# Substitutions in a minibinder against a DUF1364 domain-containing protein

The target is a DUF1364 domain-containing protein.

Target sequence: MIRSKKLLAAAKDQACVNCGVRDGTIVAAHYTGLRASQLGKGTGHKPHDLAIADLCHKCHYSFDVAGGGSTFEKKIDKSEQFLFNIIKTLIRRIDQGVIKIEGTRDE

Starting binder sequence: DVVISPRDLFELFELLFNSMSPRNRRRFFRRLLRLYKRYVKNNDFDDDDAGGDGGDPKRQTYRFFKLMARFFARRFDDGDDELDDFFDQ

In silico complex, binder last:
């Protein structure tokens, strides 16, 4: 389980990974569905600070609203889009040099 | 900087995989492969991970994609041709 203020702070002044806007509202938004989908399968009980997406206010709000009254299919689509945005954000954190993957051997 | 282990990444990938419907897991992975191919092309990156000390961000990003591909390959047990093509590059 990873918790780091550096991971969250690195969202500042970045482009939204969902829509590409740079409007100064970008925050590292945590995925709120991870605990419901874990089903008790040997993972940490708290969300990792690796499970974040750099989202502008509009995109962040759109993920919150879609959870509140959407059909089952729309909830799945939004959840999976958020998961893809998590991957984009991790790539960004590695490109920023904020994240380094340990293990200098052939792994 | 934040140092993470391959195990930390695999735990995250497990959470992501289990958060998706079975049908959409293949589609999600295909999106990731396209993102990787675009990243490699845009950065003119040569596939060389023989150096064990890959501290530079581009090499680290390549290592991330390889770890991710390895994780998903173990989850698709029928030898998806798209995965095979990825590893053969």
């Amino acid at each position: 389980m990873i918790r780091s203020k550096k991971l969250l702070a690195a969202a500042k002044d970045q482009a939204c990974v969902n829509c590409g806007v740079r409007d100064g509202t970008i925050v590292a938004a945590h995925y709120t569905g991870l605990r419901a989908s874990q089903l008790g399968k040997g993972t940490g009980h708290k969300p990792h600070d690796l499970a974040i997406a750099d989202l502008c206010h509009k995109c962040h709000y759109s993920f919150d609203v879609a959870g509140g009254g959407s059909t089952f299919e729309k909830k799945i689509d939004k959840s999976e889009q958020f998961l893809f945005n998590i991957i984009k954000t991790l790539i960004r954190r590695i490109d920023q040099g904020v994240i380094k993957i340990e293990g200098t051997r052939d792994e | 900087d934040v140092v993470i282990s391959p195990r930390d990444l695999f735990e995250l990938f497990e959470l992501l995989f289990n958060s998706m419907s079975p049908r959409n897991r293949r589609r999600f992975f295909r999106r990731l492969l396209r993102l990787y191919k675009r990243y490699v092309k845009n950065n003119d990156f040569d596939d060389d991970d023989a150096g064990g000390d890959g501290g530079d961000p581009k090499r680290q990003t390549y290592r991330f994609f390889k770890l991710m591909a390895r994780f998903f390959a173990r989850r698709f047990d029928d030898g998806d041709d798209e995965l095979d093509d990825f590893f053969d590059q």

All structures and effects described here are computed, and none is measured.

## Glutamate in place of Ser5, isoleucine in place of Leu15 and Thr61

The modeled complex suggests that these binder substitutions leave binding about unchanged from the starting design, which remains the running best. In helix 3, Ile61 trades a hydrogen bond to target Asp95 for nonpolar contact with target Ile91 and Ile94. In helix 1, residue 15 shifts from target Gln38 to Leu39, while strand residue 5 stays peripheral.

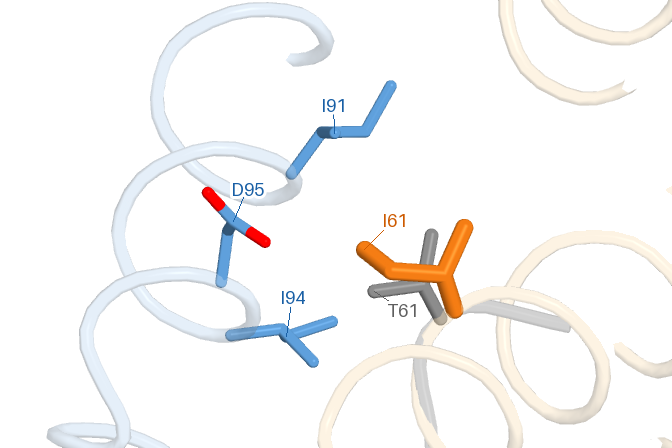
Isoleucine in place of Thr61 near target Ile91, Ile94 and Asp95, with the old side chain gray, the new one orange and target residues blue. Throughout, dashed lines are the polar contacts of just the one model drawn; the text counts only contacts that most of the models share.

## Alanine in place of Val2, tryptophan in place of Leu16, asparagine in place of Tyr39

With these substitutions, predicted contact with the target weakens. Ala2 preserves the strand's backbone hydrogen bonds but loses side-chain contact with target Val98. Asn39, in helix 2, gives up the tyrosine's hydrogen bond to target Asp95. Trp16, in helix 1, meets target Leu83 and Ile87 as leucine did, so its bulk brings no new partner.

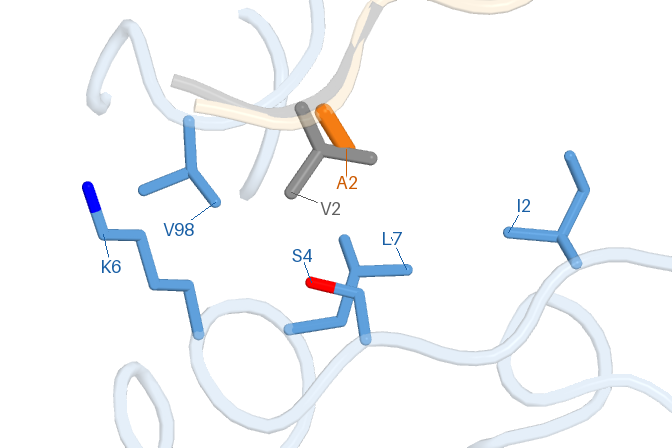
Alanine in place of Val2, with target Lys6, Leu7 and Val98.

## Valine in place of Ile4 and Arg63, glutamate in place of Leu15

Against the running best, this mutant is predicted to be roughly equivalent. Val4 keeps the strand's backbone pairing and its nonpolar contacts with target Ile2, Leu50, Ile99 and Ile101. Glu15 lies against target Gln38 and Leu39. In helix 3, Val63 replaces hydrogen bonds to the target backbone with packing against target Ile101 and Thr104, suggesting that those bonds are replaceable.

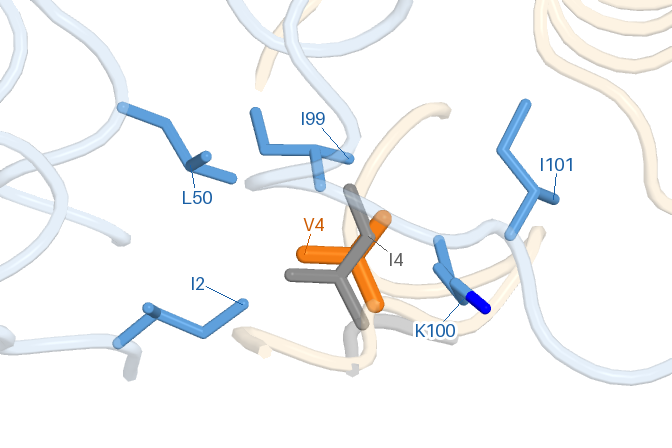
Valine in place of Ile4, with target Ile2, Leu50, Ile99 and Ile101.

## Asparagine in place of Leu15, glutamate in place of Leu32, threonine in place of Pro57

This mutant's modeled grip on the target neither tightens nor loosens appreciably. Asn15 adds a hydrogen bond to the backbone of target Gln38, and the position appears to accept polar and nonpolar residues alike. Glu32, in helix 2, still touches target Phe84 and Ile87 despite its charge. Thr57, in helix 3, stays against target Asp95.

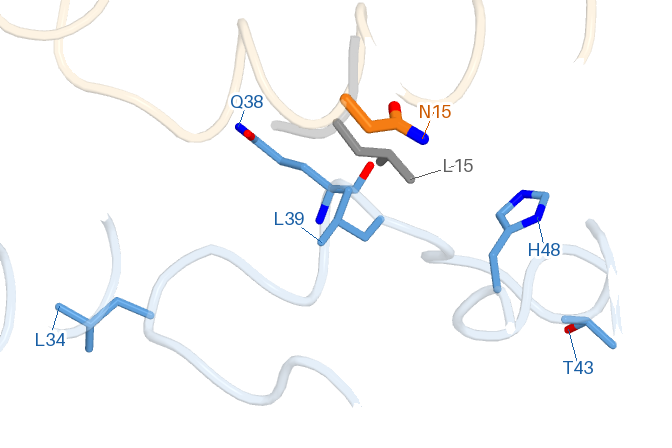
Asparagine in place of Leu15, with target Gln38 and Leu39.

## Valine in place of Phe28, glutamine in place of Arg63, tyrosine in place of Phe64

The predicted binding outcome, relative to the running best, is a loss. In helix 2, Phe28 covers target Leu83 and Phe84, whereas the smaller valine touches only target Glu80. Gln63 drops the arginine's hydrogen bonds. Tyr64 loses target Ile87 and brings a hydroxyl to a nonpolar patch. Reduced hydrophobic burial is a plausible cause, though no substitution is isolated.

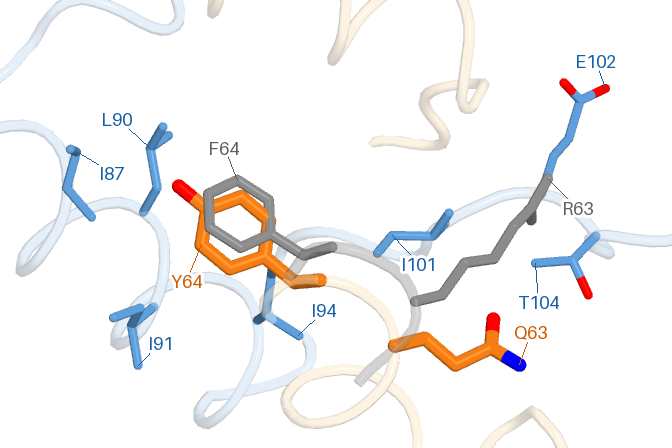
Tyrosine in place of Phe64 and glutamine in place of Arg63, with target Ile87, Leu90, Ile91, Ile94 and Thr104.

## Aspartate in place of Glu11, alanine in place of Gly52, glycine in place of Leu67

The modeled interface after these substitutions is plausibly less stable. Gly67 removes the leucine's contact with target Ile101 and may destabilize helix 3, since glycine favors helices poorly. Asp11, in helix 1, loses only marginal contacts with target Met1 and His48. Loop residue 52 has no lasting target contact in either form.

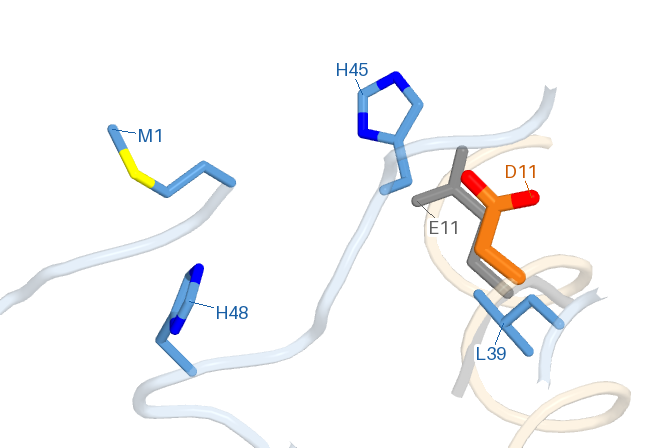
Aspartate in place of Glu11, with target Met1 and His48.

## Glutamine in place of Asp1, valine in place of Pro6, leucine in place of Ser19

The modeled complex suggests that these substitutions tighten binding, and all three are carried into the new running best. In helix 1, Ser19 only grazes the target. Leu19 nestles among target Tyr31, Arg35, Gln38, Leu39 and Leu83, and its backbone hydrogen-bonds to target Arg35. Val6 supplies the backbone NH that proline lacks and forms a backbone hydrogen bond with target Glu102. At the N-terminus, Gln1 bonds to the backbone of target Gly97 and rests against target Lys100. Each may contribute, through better burial or added hydrogen bonding.

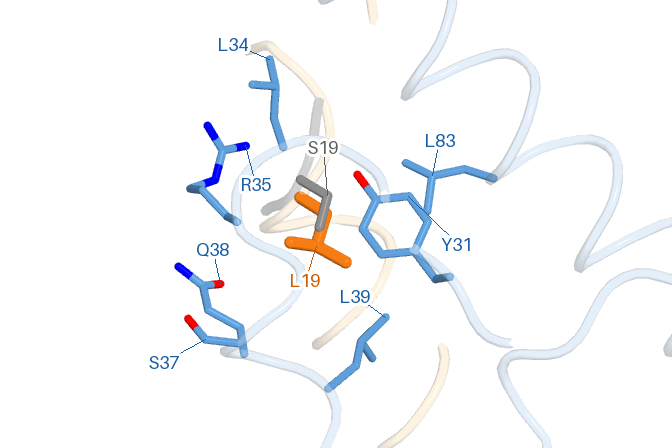
Leucine in place of Ser19, with target Tyr31, Arg35, Gln38, Leu39 and Leu83.

## Threonine in place of Gln1, tyrosine in place of Phe13, lysine in place of Met68

When these substitutions are applied, predicted contact with the target weakens sharply. The shorter Thr1 loses the hydrogen bond to target Gly97. Binder residues 13 and 68, in helices 1 and 3, give up faint contacts with target Ile87, as binder Phe64 gives up a firmer one. These changes hardly explain so large a drop; the added hydroxyl and charge may also disturb the binder's own core.

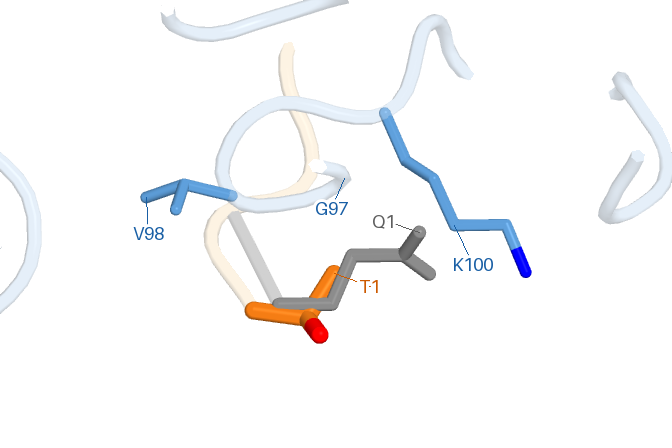
Threonine in place of Gln1, with target Gly97, Val98 and Lys100.

## Isoleucine in place of Val3, phenylalanine in place of Met20, tyrosine in place of Lys58

Compared with the running best, predicted binding is weaker. Loop residue Phe20 makes firmer contact with target Glu80 and Leu83, Ile3 stays against target Glu102, and Tyr58 remains off the interface. However, the backbone hydrogen bonds of binder Val6 and Leu19 disappear, so accommodating the new side chains may displace their neighbors.

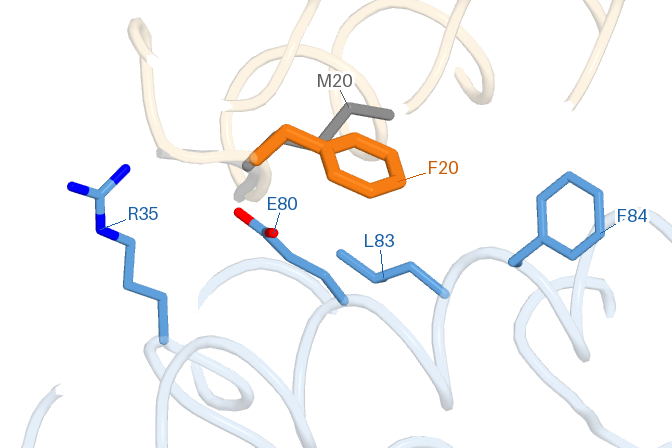
Phenylalanine in place of Met20, with target Arg35, Glu80 and Leu83.

## Aspartate in place of Val6, methionine in place of Leu19, tryptophan in place of Arg31

This mutant's grip on the target is expected to loosen. Asp6 loses the backbone bond with target Glu102, perhaps through repulsion between the acidic side chains. Met19 keeps most of the leucine's partners but loses target Gln38 and the hydrogen bond to target Arg35. Trp31, in helix 2, extends contact from target Phe84 to Ile87 and Lys88, apparently without compensating.

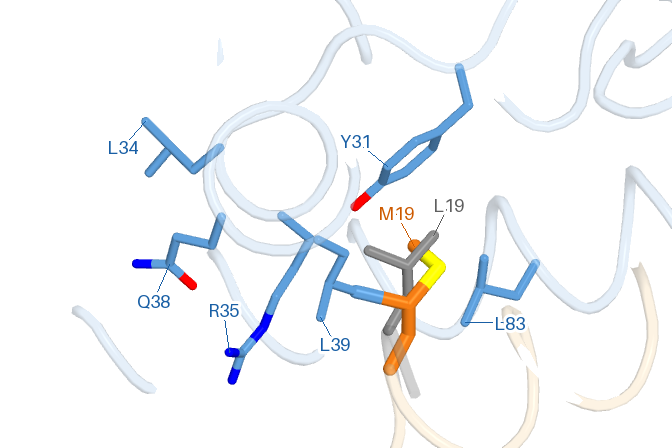
Methionine in place of Leu19, with target Tyr31, Arg35, Leu39 and Leu83.

## Valine in place of Arg7, tyrosine in place of Ser21, arginine in place of Asn24

The computed outcome relative to the running best is a gain in binding, and all three substitutions are carried forward. In helix 2, Asn24 hydrogen-bonds to target Glu80, while the longer, positively charged Arg24 forms salt bridges across target Glu73, Asp77 and Glu80. In the preceding loop, Tyr21 exchanges the serine's bonds to target Glu80 for contact with target Phe72 and Ile76. This pair plausibly matches a surface where acidic and nonpolar patches adjoin. Val7 makes no lasting target contact.

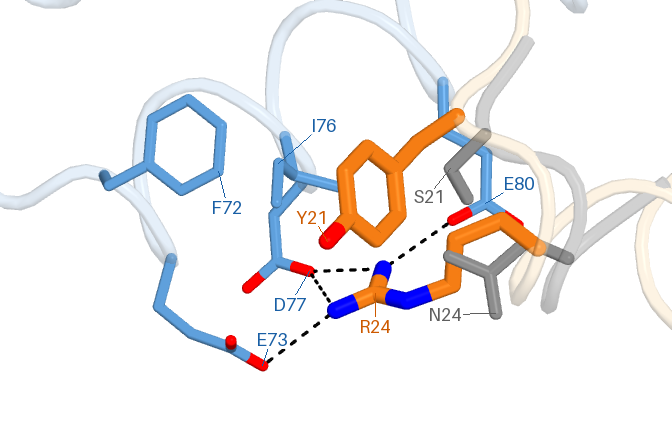
Arginine in place of Asn24 and tyrosine in place of Ser21, with target Phe72, Glu73, Ile76, Asp77 and Glu80.

## Valine in place of Ile4, lysine in place of Pro57, arginine in place of Lys66

The predicted interface is plausibly about as stable as before, and the running best stands. Val4 retains the strand pairing, gaining target Ile2 while losing target Ile101. In helix 3, Lys57 moves from target Asp95 to Gly97 without forming a salt bridge, and residue 66 stays clear of the target.

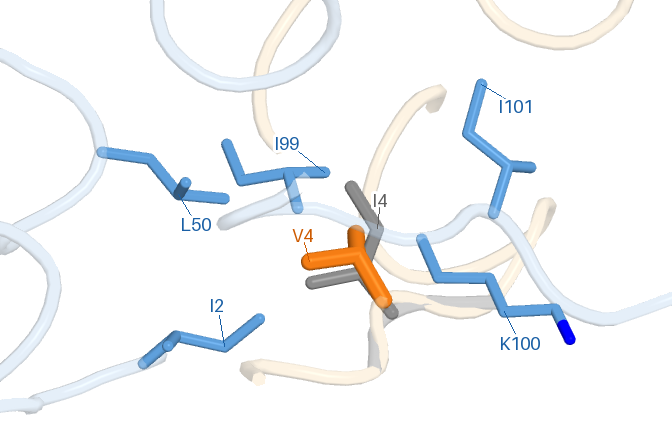
Valine in place of Ile4, with target Ile2, Leu50, Ile99 and Ile101.

## Lysine in place of Leu19, phenylalanine in place of Arg24 and Leu67

The modeled complex suggests that these substitutions loosen binding relative to the running best. Lys19 makes a backbone bond to target Arg35 but abandons the leucine's largely nonpolar site. Phe24 still touches target Ile76 and Glu80 but cannot form salt bridges. Phe67 loses a faint contact with target Ile101. The mismatches at 19 and 24 are the likeliest causes.

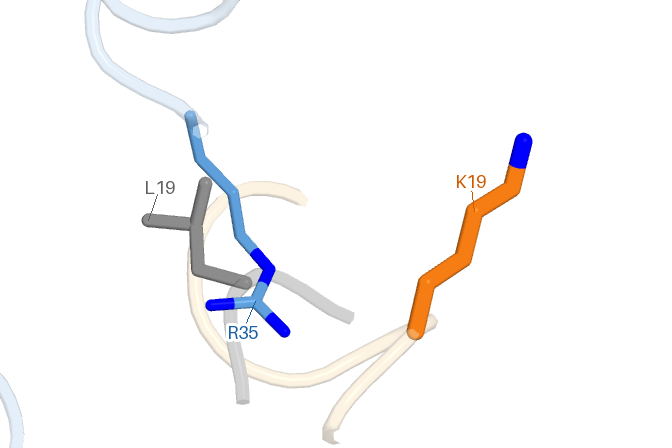
Lysine in place of Leu19 near target Arg35, with the old binder laid onto the new pose.

## Valine in place of Ile4 and Thr61, lysine in place of Pro57

With these substitutions, predicted contact with the target persists essentially unchanged. Val4 again preserves the strand pairing, and Lys57 touches target Asp95 and Gly97. Val61 settles against target Ile91 and Ile94, which threonine only brushes. As with isoleucine at 61, the added nonpolar contact brings no net benefit to the mutant.

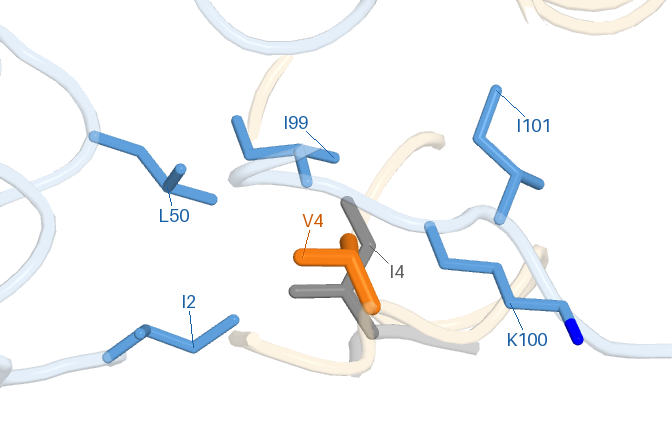
Valine in place of Ile4, with target Ile2, Leu50 and Ile99.

## Serine in place of Gly55, valine in place of Thr61, leucine in place of Phe64

Set against the running best, this mutant is about equivalent in predicted binding. Leu64 keeps target Leu90 and Ile94 but loses target Ile87, Ile91 and Ile101. Val61 covers target Ile91 and Ile94, perhaps compensating, so an aromatic ring at 64 seems dispensable in this setting. Loop residue 55 remains marginal to target Lys100.

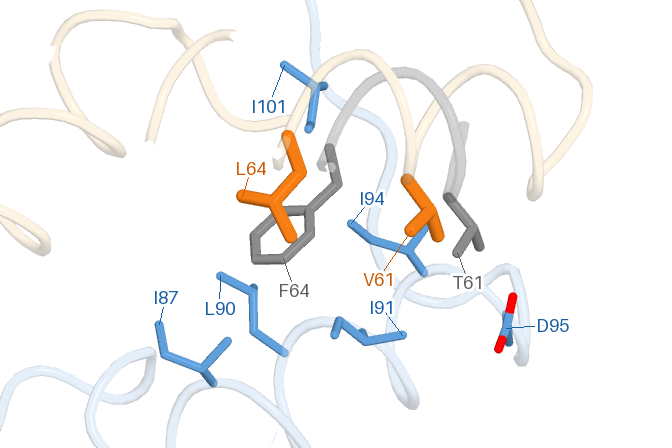
Leucine in place of Phe64 and valine in place of Thr61, with target Ile87, Leu90, Ile91, Ile94 and Ile101.

## Glutamine in place of Ile4, tyrosine in place of Ser5, leucine in place of Met20

The predicted grip of this mutant loosens greatly, and its placement on the target is too uncertain to assign contacts. In the running best, Ile4 sits among target Leu50, Ile99 and Ile101, Ser5 skims target Glu102, and Met20 touches target Leu83. Because valine is tolerated at 4, a polar amide in that hydrophobic site is a plausible cause, although the other substitutions cannot be excluded.

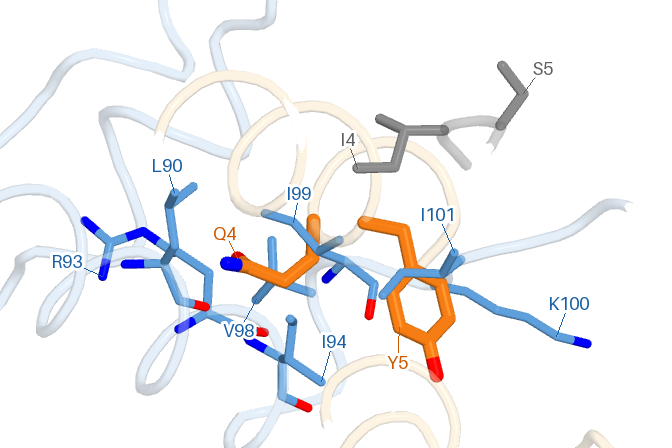
Glutamine in place of Ile4 and tyrosine in place of Ser5, laid onto the earlier design's pose, with target Ile99, Lys100 and Ile101.

## Arginine in place of Tyr21, tyrosine in place of Arg24, glutamine in place of Ala50

The predicted binding outcome, taking the running best as reference, is a loss. Arg21 forms salt bridges with target Asp77 and Glu80, but contact with target Phe72 and the bridge to target Glu73 vanish. Tyr24 touches only target Glu80, and binder Arg27 loses its own salt bridges. Loop residue 50 stays off the interface. The placement of ring and charge therefore appears to matter.

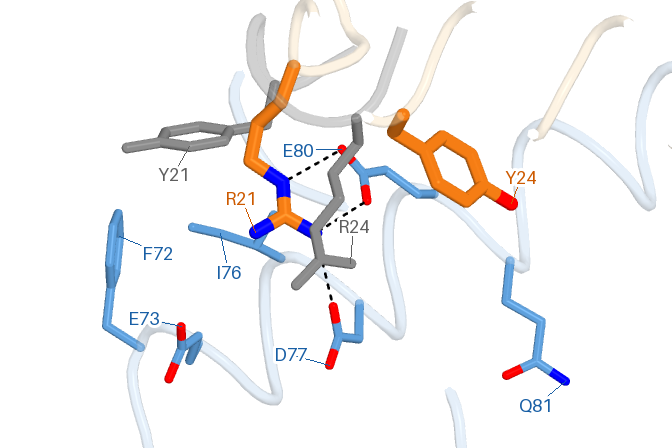
Tyrosine in place of Arg24 and arginine in place of Tyr21, with target Phe72, Glu73, Ile76, Asp77 and Glu80.

## Isoleucine in place of Phe28, asparagine in place of Arg63, alanine in place of Arg70

After these substitutions, the computed interface is plausibly less stable. Ile28, like valine earlier, leaves target Leu83 and Phe84 for Glu80. Asn63 touches target Thr104 but loses the hydrogen bonds to the target backbone. Ala70, in helix 3, removes a positive charge near target Arg105, yet any relief seems insufficient. Since the mutant with valine at 63 holds its ground, suspicion falls mainly on losing the ring at 28.

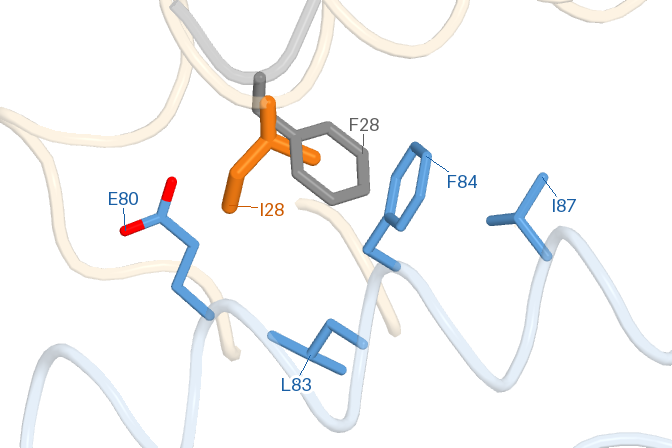
Isoleucine in place of Phe28, with target Glu80, Leu83 and Phe84.

## Valine in place of Ile4, serine in place of Leu19 and Tyr21

The modeled complex suggests that this mutant binds more loosely than the running best. Val4 behaves as in the preceding mutants that carry it. Neither serine holds a lasting contact, so the sites around target Tyr31 and Phe72 lose these partners. This supports a joint contribution from Leu19 and Tyr21 without separating them.

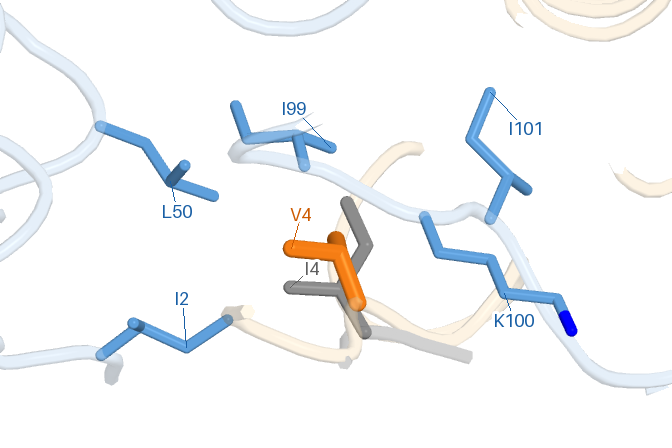
Valine in place of Ile4, with target Ile2, Leu50 and Ile99.

## The final design and what the target favors

The best design overall carries Gln1, Val6, Val7, Leu19, Tyr21 and Arg24. It is predicted to bind far better than the starting design, with a confidently modeled interface.

Final binder sequence: QVVISVVDLFELFELLFNLMYPRRRRRFFRRLLRLYKRYVKNNDFDDDDAGGDGGDPKRQTYRFFKLMARFFARRFDDGDDELDDFFDQ

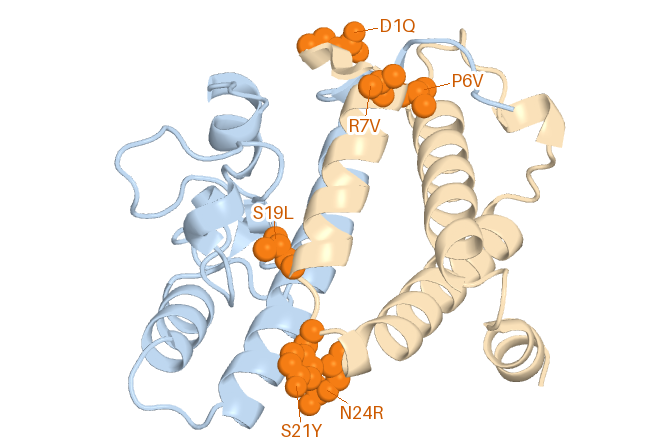
The final complex, with the target pale blue, the binder pale orange and side chains that differ from the start as orange spheres.

The predictions favor a binder strand paired with target Val98, Lys100 and Glu102, with isoleucine or valine at binder position 4 against target Leu50 and Ile99. Gln1 and Val6 extend the hydrogen bonding at either end. Binder Leu12, Leu16, Phe28 and Phe64 cover the hydrophobic helical face from target Leu83 to Ile94. The ring at 28 appears important, whereas leucine can serve at 64 alongside valine at 61.

The models also favor binder Leu19 among target Tyr31, Leu39 and Leu83, Tyr21 against target Phe72 and Ile76, and Arg24 facing target Glu73, Asp77 and Glu80. Binder positions 15, 57 and 61 appear permissive.

Although the substitutions are never tested singly, the predictions argue against polar residues at binder positions 4 and 19, aspartate at 6, smaller branched residues at 28, lysine at 68, and exchanging the ring and charge between 21 and 24.